The site on this DUF86 domain-containing protein from Herbaspirillum posed a problem of mixed chemistry: its helices displayed aromatic and aliphatic side chains among acidic and basic ones. An antibody Fv had to cover the greasy surface without stranding the charges beside it. All structures were modelled, and effects on binding were judged by computation rather than measured.

Target sequence: MLNSHAQDIASRYMLIVTRLAEMAGANLIVGDLVRAATRNCLVAMHAAGAECAEIRRWVGGLIGEHISSSAIPNARAMDTWVNARNHMEFLLFIEEHDELAGRAGFNAQRAKTFH

Starting Fv: VH: QVQLVQSGAEVKKPGSSVKVSCKASGGDSEEYHIGWVRQAPGQGLEWVGSVFIFHDTANYARKFQGRVTITADKSSNIAYMELTSLRFEDTAVYYCARAPPLFGGRSGTAWPAYVDVWGQGTTVTVSS VL: QSALTQPPSASGSPGQSVTISCTGTYNDEESPDRVSWYQQHAGKVPKLMIFEARFRASGVPDRFSGSKSGNTASLTVSGLQAEDEADYYCSSVDDDDHHAVFGGGTKLTVL

Backbone model:
Amino acid sequence: MLNSHAQDIASRYMLIVTRLAEMAGANLIVGDLVRAATRNCLVAMHAAGAECAEIRRWVGGLIGEHISSSAIPNARAMDTWVNARNHMEFLLFIEEHDELAGRAGFNAQRAKTFH
Amino acid sequence: QVQLVQSGAEVKKPGSSVKVSCKASGGDSEEYHIGWVRQAPGQGLEWVGSVFIFHDTANYARKFQGRVTITADKSSNIAYMELTSLRFEDTAVYYCARAPPLFGGRSGTAWPAYVDVWGQGTTVTVSS
Amino acid sequence: QSALTQPPSASGSPGQSVTISCTGTYNDEESPDRVSWYQQHAGKVPKLMIFEARFRASGVPDRFSGSKSGNTASLTVSGLQAEDEADYYCSSVDDDDHHAVFGGGTKLTVL
Repeated sequence: MLNSHAQDIASRYMLIVTRLAEMAGANLIVGDLVRAATRNCLVAMHAAGAECAEIRRWVGGLIGEHISSSAIPNARAMDTWVNARNHMEFLLFIEEHDELAGRAGFNAQRAKTFH
Repeated sequence: QVQLVQSGAEVKKPGSSVKVSCKASGGDSEEYHIGWVRQAPGQGLEWVGSVFIFHDTANYARKFQGRVTITADKSSNIAYMELTSLRFEDTAVYYCARAPPLFGGRSGTAWPAYVDVWGQGTTVTVSS
Repeated sequence: QSALTQPPSASGSPGQSVTISCTGTYNDEESPDRVSWYQQHAGKVPKLMIFEARFRASGVPDRFSGSKSGNTASLTVSGLQAEDEADYYCSSVDDDDHHAVFGGGTKLTVL
């Protein structure tokens, strides 16, 4: 179903967000980095042939498993994972709706800008 | 951190209108709904409606259809709820609330998923 | 269209566990388990405790847990403490109206 190249991209993304969550737990501001990492992951997975539904299921599942396995010792780290999931959902929504796709979604890579 | 700051308390007569504002600060608010929840004295929470900031698209609970207008000014990050034809039973605290969107696959609609940030509330009293 | 039913009250002694139920129809098969739980102390703003049926919100102690079986969601408070005395609301999405709906609330008393 999800091809191995796309799976590898998702795995690397999970490592990146893990590090960003550790940085947030140490009181560093990571919000823009989380959003950029999430966008880059989705763009790369789409370029590797993954459909939005596959990305939502695979990446959403990985994040969900991580959140559910965590204790509550650090609210900032938890916020980082929740924000990553929420931003992924936003970008997938934008991509799935043509009239919105050129602004905040992962189609913005095709316009060669970062916003 | 995201904060929602609402306009001050209002005292209104029956038949009039009220417009409550909600300014979002401290985050990227356009990828979220701003929802409106009210609570009459001694009563539970009741959803009024929401606007998806990115697209300025509003949804209203059936009970309020025709009496409520929810809008957003994306440039200022302020959302508004206007309730018209006020009645005594509209007396309540009105909360604005941030809600991540709930997306279903190929849905053309975004729904508020859950409220993660609440405003301080605006008391609206309808009395003669 | 969906009605969420909660018991109007619940109680327990310090250190015990209390479970609050929320029964209703959860209608979106592509987004199942979109149940959330809110705590509201008297005179205060509500606070998100649990989202998506089982995930704790940031800053919520692990003695709060959520689960769902069929069309019934449950909030469990273990190791009950005095500050847990509050009103608790469940919420879900009403697919027909594209908005949230709230349960009627449960007043939790700590004996």

Numbering ran sequentially along each chain. HC and LC mark the antibody's heavy and light chains, and residues without either label belong to the target. At the start, HC F52, HC F54 and HC F103 gathered around F90, while LC E52 formed a salt bridge with R85. Each variant was built on and compared with the working design, the best so far.

The first variant, D to Y at position 28 and S to F at position 29 in HC CDR1, was predicted to be advantageous. HC D28 had made no steady contact, whereas the tyrosine lay against G31 and R35 and hydrogen-bonded to the side chain and backbone of D32. Position 29 stayed off the target, so the tyrosine was the likelier contributor. Both mutations were kept.

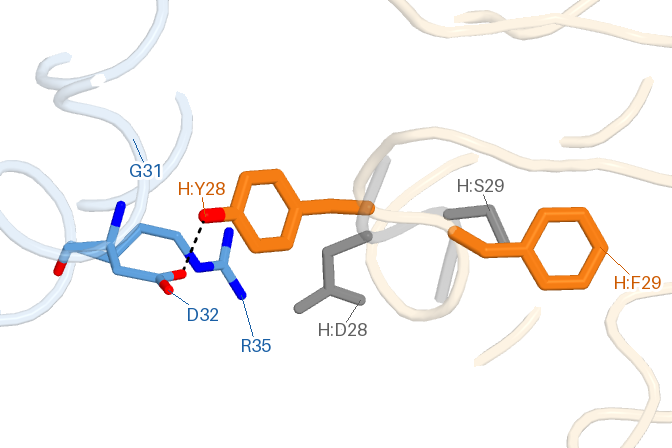
HC D to Y at position 28 and S to F at position 29 near G31, D32 and R35, with old side chains gray, new ones orange and target residues blue. In every panel, a dashed line is a polar contact in that particular model; the discussion ignores those that don't recur across predictions.

Pairing E to Q at HC position 31 with S to K at LC position 58 was predicted to be severely damaging. HC E31 had formed a salt bridge with R35, hydrogen-bonded to H87 and touched F90, while LC S58 had hydrogen-bonded to D79. Losing the negative charge was a plausible cause, but the variant could not be placed reliably and neither mutation was isolated.

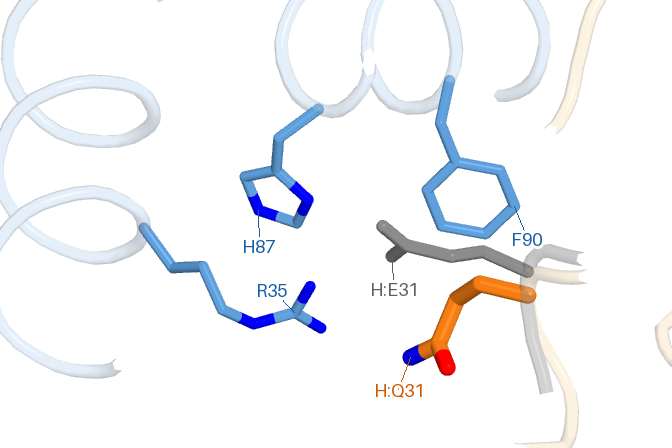
HC E to Q at position 31 near R35, H87 and F90, with the variant overlaid on the earlier pose.

G to R at HC position 108, with F to H at LC position 55, was predicted to be tolerated, with no real change. The arginine only grazed F93 and H97, adding little to the glycine's faint contact with F93. The histidine rested on I67 and S68, as the phenylalanine had. Neither was retained.

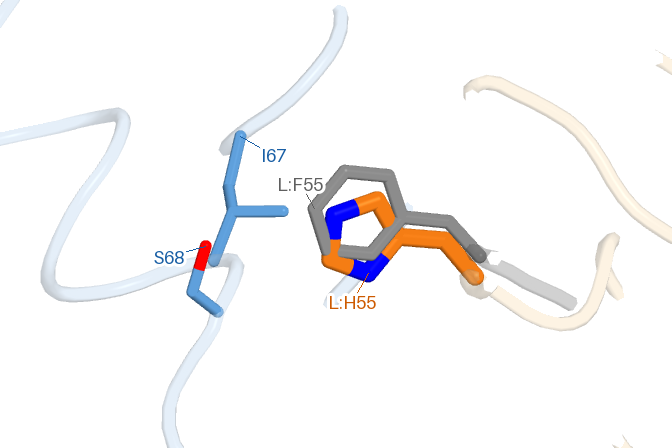
LC F to H at position 55 beside I67 and S68.

On its own, F to Y at position 54 in HC CDR2 was predicted to be advantageous and joined the working design. The ring kept F90, I94 and A104 but left L100. Elsewhere, HC H55 moved from L100 to F93, the LC picked up G64 and M78, and HC K74 no longer sat near the like-charged R103. The added hydroxyl showed no hydrogen bond, so the benefit may have come from these adjustments.

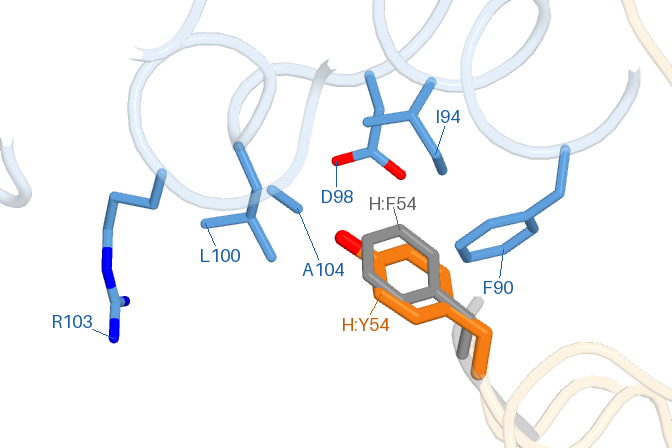
HC F to Y at position 54 among F90, I94, D98, L100, R103 and A104.

The prediction was damaging for F to I at HC position 103 combined with R to N at LC position 56. The CDR3 phenylalanine had spanned E89, F90 and F93, whereas isoleucine reached only R85 and E89, and HC H55 also lost F93. LC position 56 gave up just faint contacts with S70 and M78, making the lost aromatic packing the more likely cause.

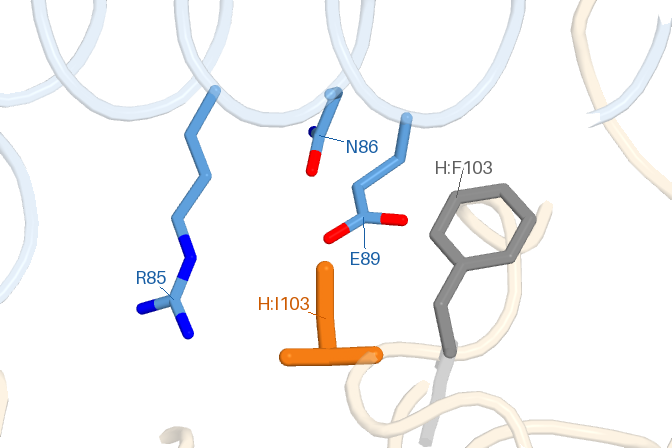
HC F to I at position 103 near R85, N86 and E89, with the old binder superimposed on the new pose.

Y to V at HC position 114 and F to E at LC position 51 were together predicted to be damaging. Valine could not replace the tyrosine's hydrogen bond to N86. The new framework glutamate paired with R85, but the pose shifted and LC E52 lost its own bridge to that arginine. One salt bridge had apparently been traded for another, while LC contacts with G64 and M78 disappeared.

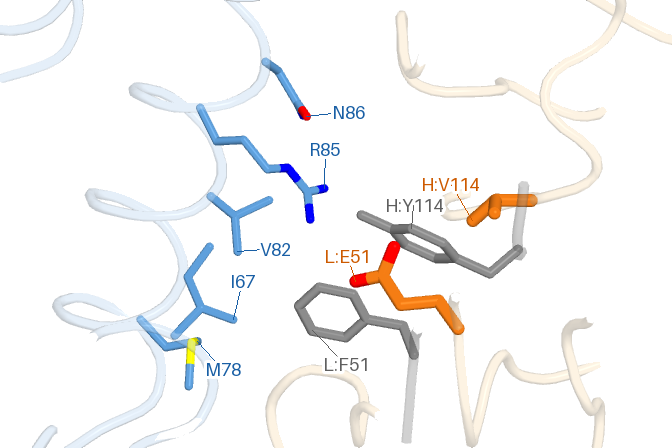
LC F to E at position 51 and HC Y to V at position 114, with I67, M78, V82, R85 and N86.

Two HC CDR2 mutations, H to Y at position 55 and A to P at position 58, were predicted to be advantageous. Histidine had touched only F93. The longer tyrosine covered F93, I94 and H97 and hydrogen-bonded to H97 and D98, suiting a spot where greasy and polar surfaces met. The proline made no steady contact, though it may have shaped the loop. Both were carried forward.

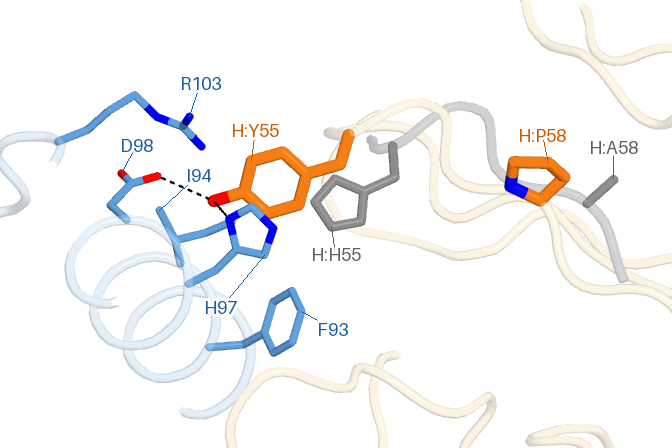
HC H to Y at position 55 and A to P at position 58, with F93, I94, H97, D98 and R103.

A variant with Y to G at HC position 114 and F to L at LC position 51 was predicted to be damaging. The bond to N86 vanished, and leucine merely brushed R85 where phenylalanine had rested on V82. The Fv shifted, gaining some HC packing but losing hydrogen bonds to H97 and S68 and contact with I67. The two original aromatics may have helped set the binding orientation, though they were never changed separately.

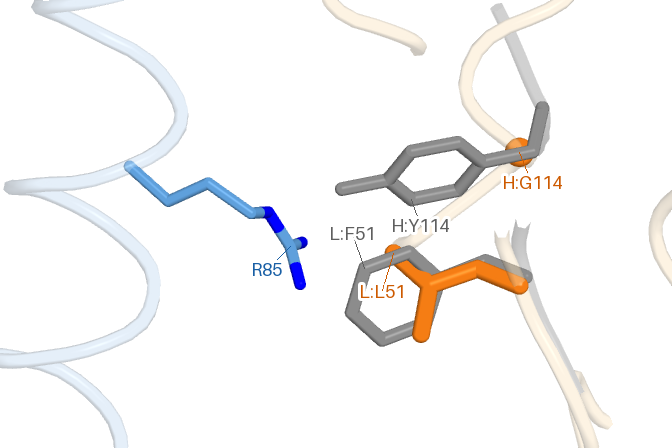
LC F to L at position 51 and HC Y to G at position 114 near R85, with the old binder superimposed on the new pose.

For E to Y at position 31 plus A to W at position 110, both in the HC, the predicted effect was severely damaging. The glutamate had engaged R35, H87 and F90, and the alanine had sat against F93. Lost charge or excess bulk could have been responsible, but no trustworthy pose emerged to distinguish them.

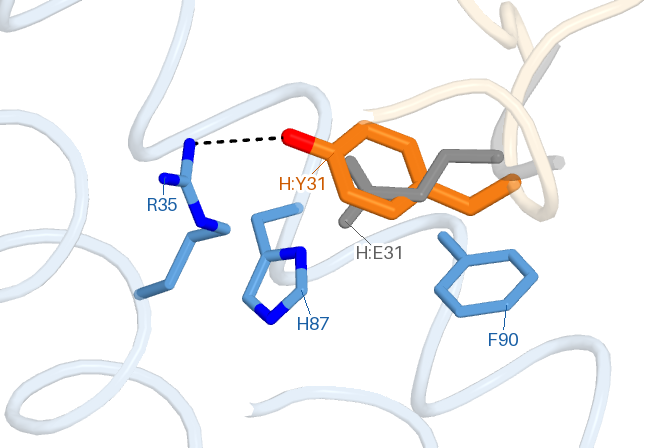
HC E to Y at position 31 with R35, H87 and F90.

In the LC, S to L at position 31 and F to L at position 55 were predicted to be tolerated, leaving the design about level. Position 31 stayed clear of the target. LC L55 held I67 while giving up G64 and S68, suggesting that a ring was dispensable there. The working design stayed as it was.

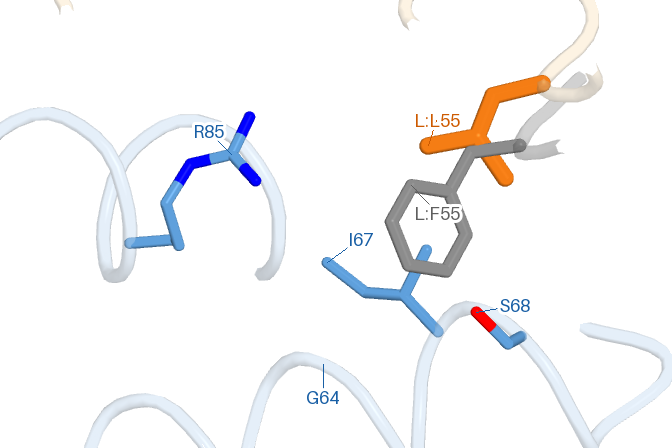
LC F to L at position 55 with G64, I67, S68 and R85.

The single mutation G to D at HC position 104 was predicted to be damaging. Neither residue made steady contact, so the contacts offered no explanation. Glycine may have eased the CDR3 conformation adopted in this design.

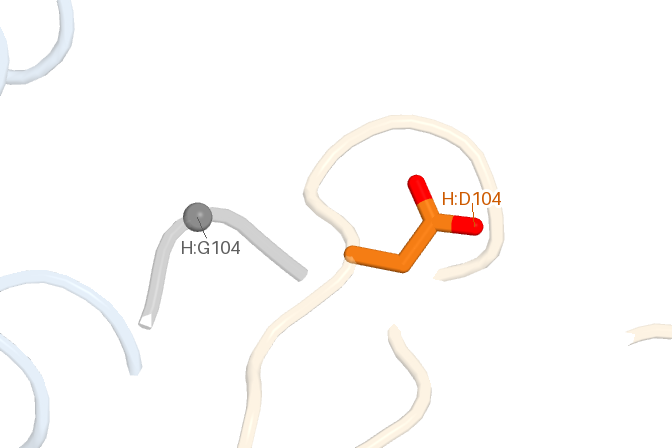
HC G to D at position 104, with the old binder superimposed on the new pose and no target residue near enough to draw.

Combining Y to E at HC position 28 with F to L at HC position 103 was predicted to be damaging. The new glutamate bridged to R35 but abandoned G31 and D32, and HC E31 lost its own bridge, as though the acids competed for one arginine. Leucine touched F93, whereas the phenylalanine in the working design had lain against R56. Either mutation could have contributed.

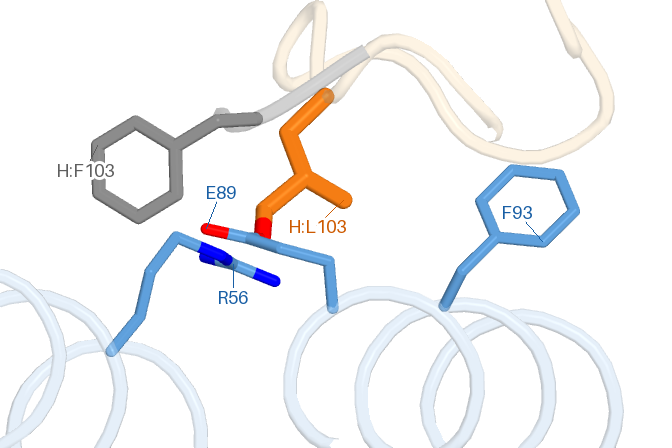
HC F to L at position 103 near R56, E89 and F93, with the old binder superimposed on the new pose.

Y to V at HC position 28, alongside R to Q at LC position 54, was also predicted to be damaging. Valine still met R35 but lost G31 and could not hydrogen-bond to D32, and the HC E31 salt bridge disappeared. The shorter glutamine only skimmed S68, to which the arginine had hydrogen-bonded.

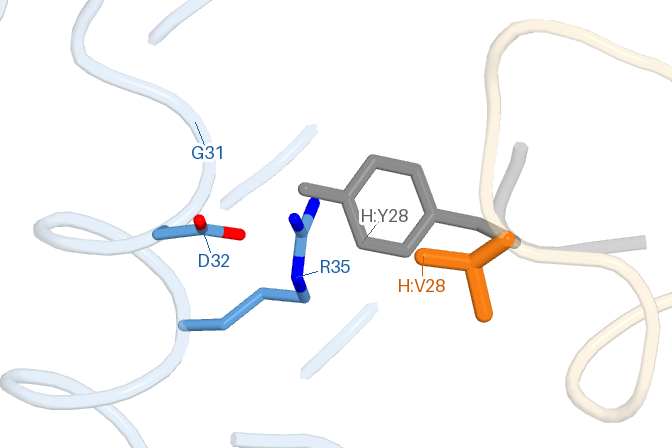
HC Y to V at position 28 beside G31, D32 and R35.

The variant carrying Y to F at HC position 28 and R to Y at LC position 34 was predicted to be damaging. Phenylalanine preserved the packing on R35 but lost G31 and both bonds to D32, while HC Y55 lost its bond to H97. LC position 34 had no steady contact before or after. This pointed to the tyrosine hydroxyl, although the paired mutation left some doubt.

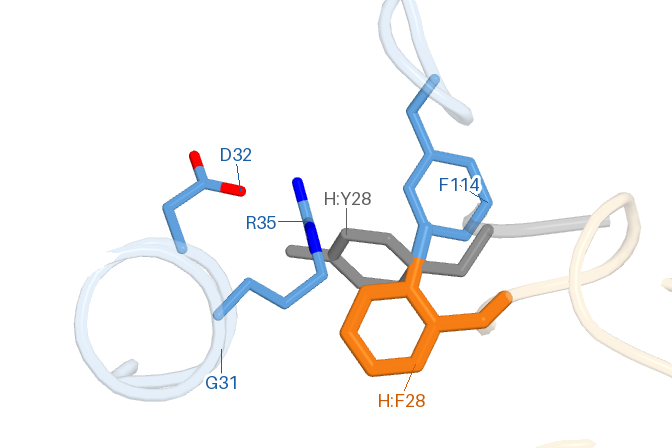
HC Y to F at position 28 with G31, D32, R35 and F114.

G to F at HC position 105, with F to L at LC position 55, was predicted to be advantageous. Where glycine had made no steady contact, the ring settled against R56, E89, L92 and F93, and its backbone hydrogen-bonded to H97. As the pose shifted, HC Y54 gained a bond to D98, while HC F52 left F93 and HC Y55 lost its I94 packing and H97 bond. LC L55 kept only I67 and had appeared in a neutral variant earlier, so the new ring probably supplied the gain. Both mutations were adopted.

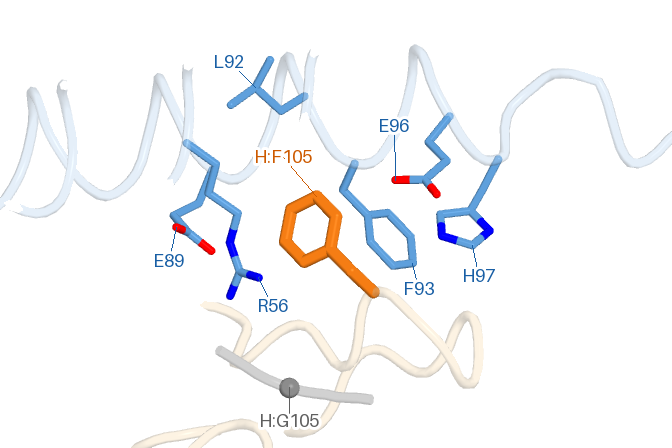
HC G to F at position 105 among R56, E89, L92, F93, E96 and H97, with the old binder superimposed on the new pose.

Tested alone, E to Y at HC position 31 was predicted to be severely damaging. Tyrosine lay against N86, H87 and F90 but gave up the R35 salt bridge and H87 hydrogen bond. HC Y28 also lost G31 and its bond to the D32 backbone. Packing seemed a poor substitute for the carboxylate, consistent with both earlier variants that removed it.

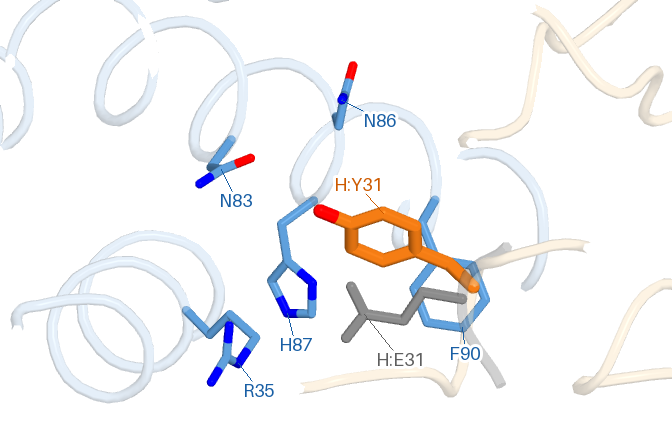
HC E to Y at position 31 with R35, N83, N86, H87 and F90.

Together, G to D at HC position 104 and G to R at HC position 108 were predicted to be tolerated, with no net gain, and were not kept. Aspartate grazed F93 as glycine had, and arginine reached L100. HC Y55 recovered I94 and H97, but HC Y54 lost its D98 bond and HC F105 lost E89. The aspartate's earlier penalty may have been offset by the arginine or by the altered CDR3.

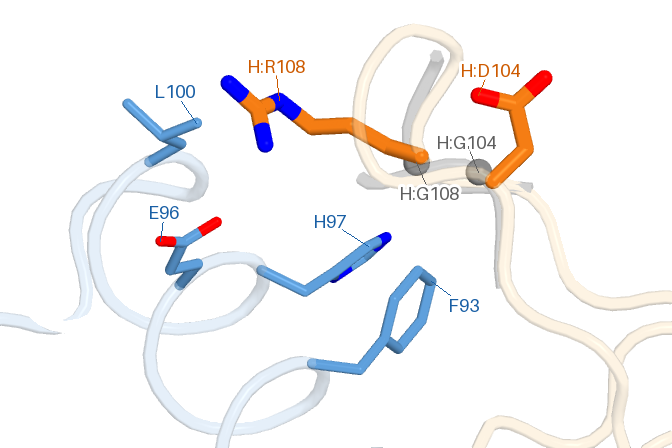
HC G to R at position 108 and G to D at position 104, with F93, E96, H97 and L100.

The best design overall carried HC Y28, HC F29, HC Y54, HC Y55, HC P58, HC F105 and LC L55. It had a confidently modelled interface and was predicted to be strongly advantageous relative to the start.

Final Fv: VH: QVQLVQSGAEVKKPGSSVKVSCKASGGYFEEYHIGWVRQAPGQGLEWVGSVFIYYDTPNYARKFQGRVTITADKSSNIAYMELTSLRFEDTAVYYCARAPPLFGFRSGTAWPAYVDVWGQGTTVTVSS VL: QSALTQPPSASGSPGQSVTISCTGTYNDEESPDRVSWYQQHAGKVPKLMIFEARLRASGVPDRFSGSKSGNTASLTVSGLQAEDEADYYCSSVDDDDHHAVFGGGTKLTVL

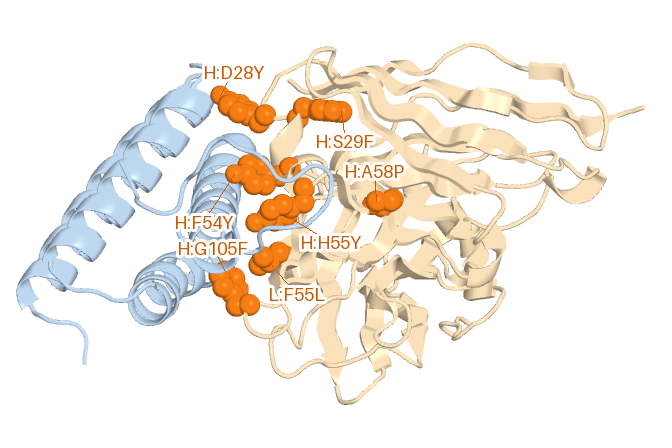
The final complex, with the target pale blue, the binder pale orange and side chains that differ from the start as orange spheres.

The predictions favored aromatic cover over F90, F93 and their neighbours, supplied by phenylalanines at HC positions 52, 103 and 105, with tyrosines at HC positions 54 and 55 reaching the polar edge at D98. They also favored a tyrosine at HC position 28 for D32 and, most clearly, glutamate at HC position 31 for R35 and H87. On the LC, the preferred arrangement had LC F51 on V82, LC E52 paired with R85 and LC R54 bonded to S68, while position 55 accepted phenylalanine, histidine or leucine against I67. The changes to avoid, mostly inferred from paired mutations, were removing the HC E31 charge, adding a second acid beside an already paired target arginine, and replacing the rings at HC positions 28, 103 and 114 or LC position 51 with smaller side chains.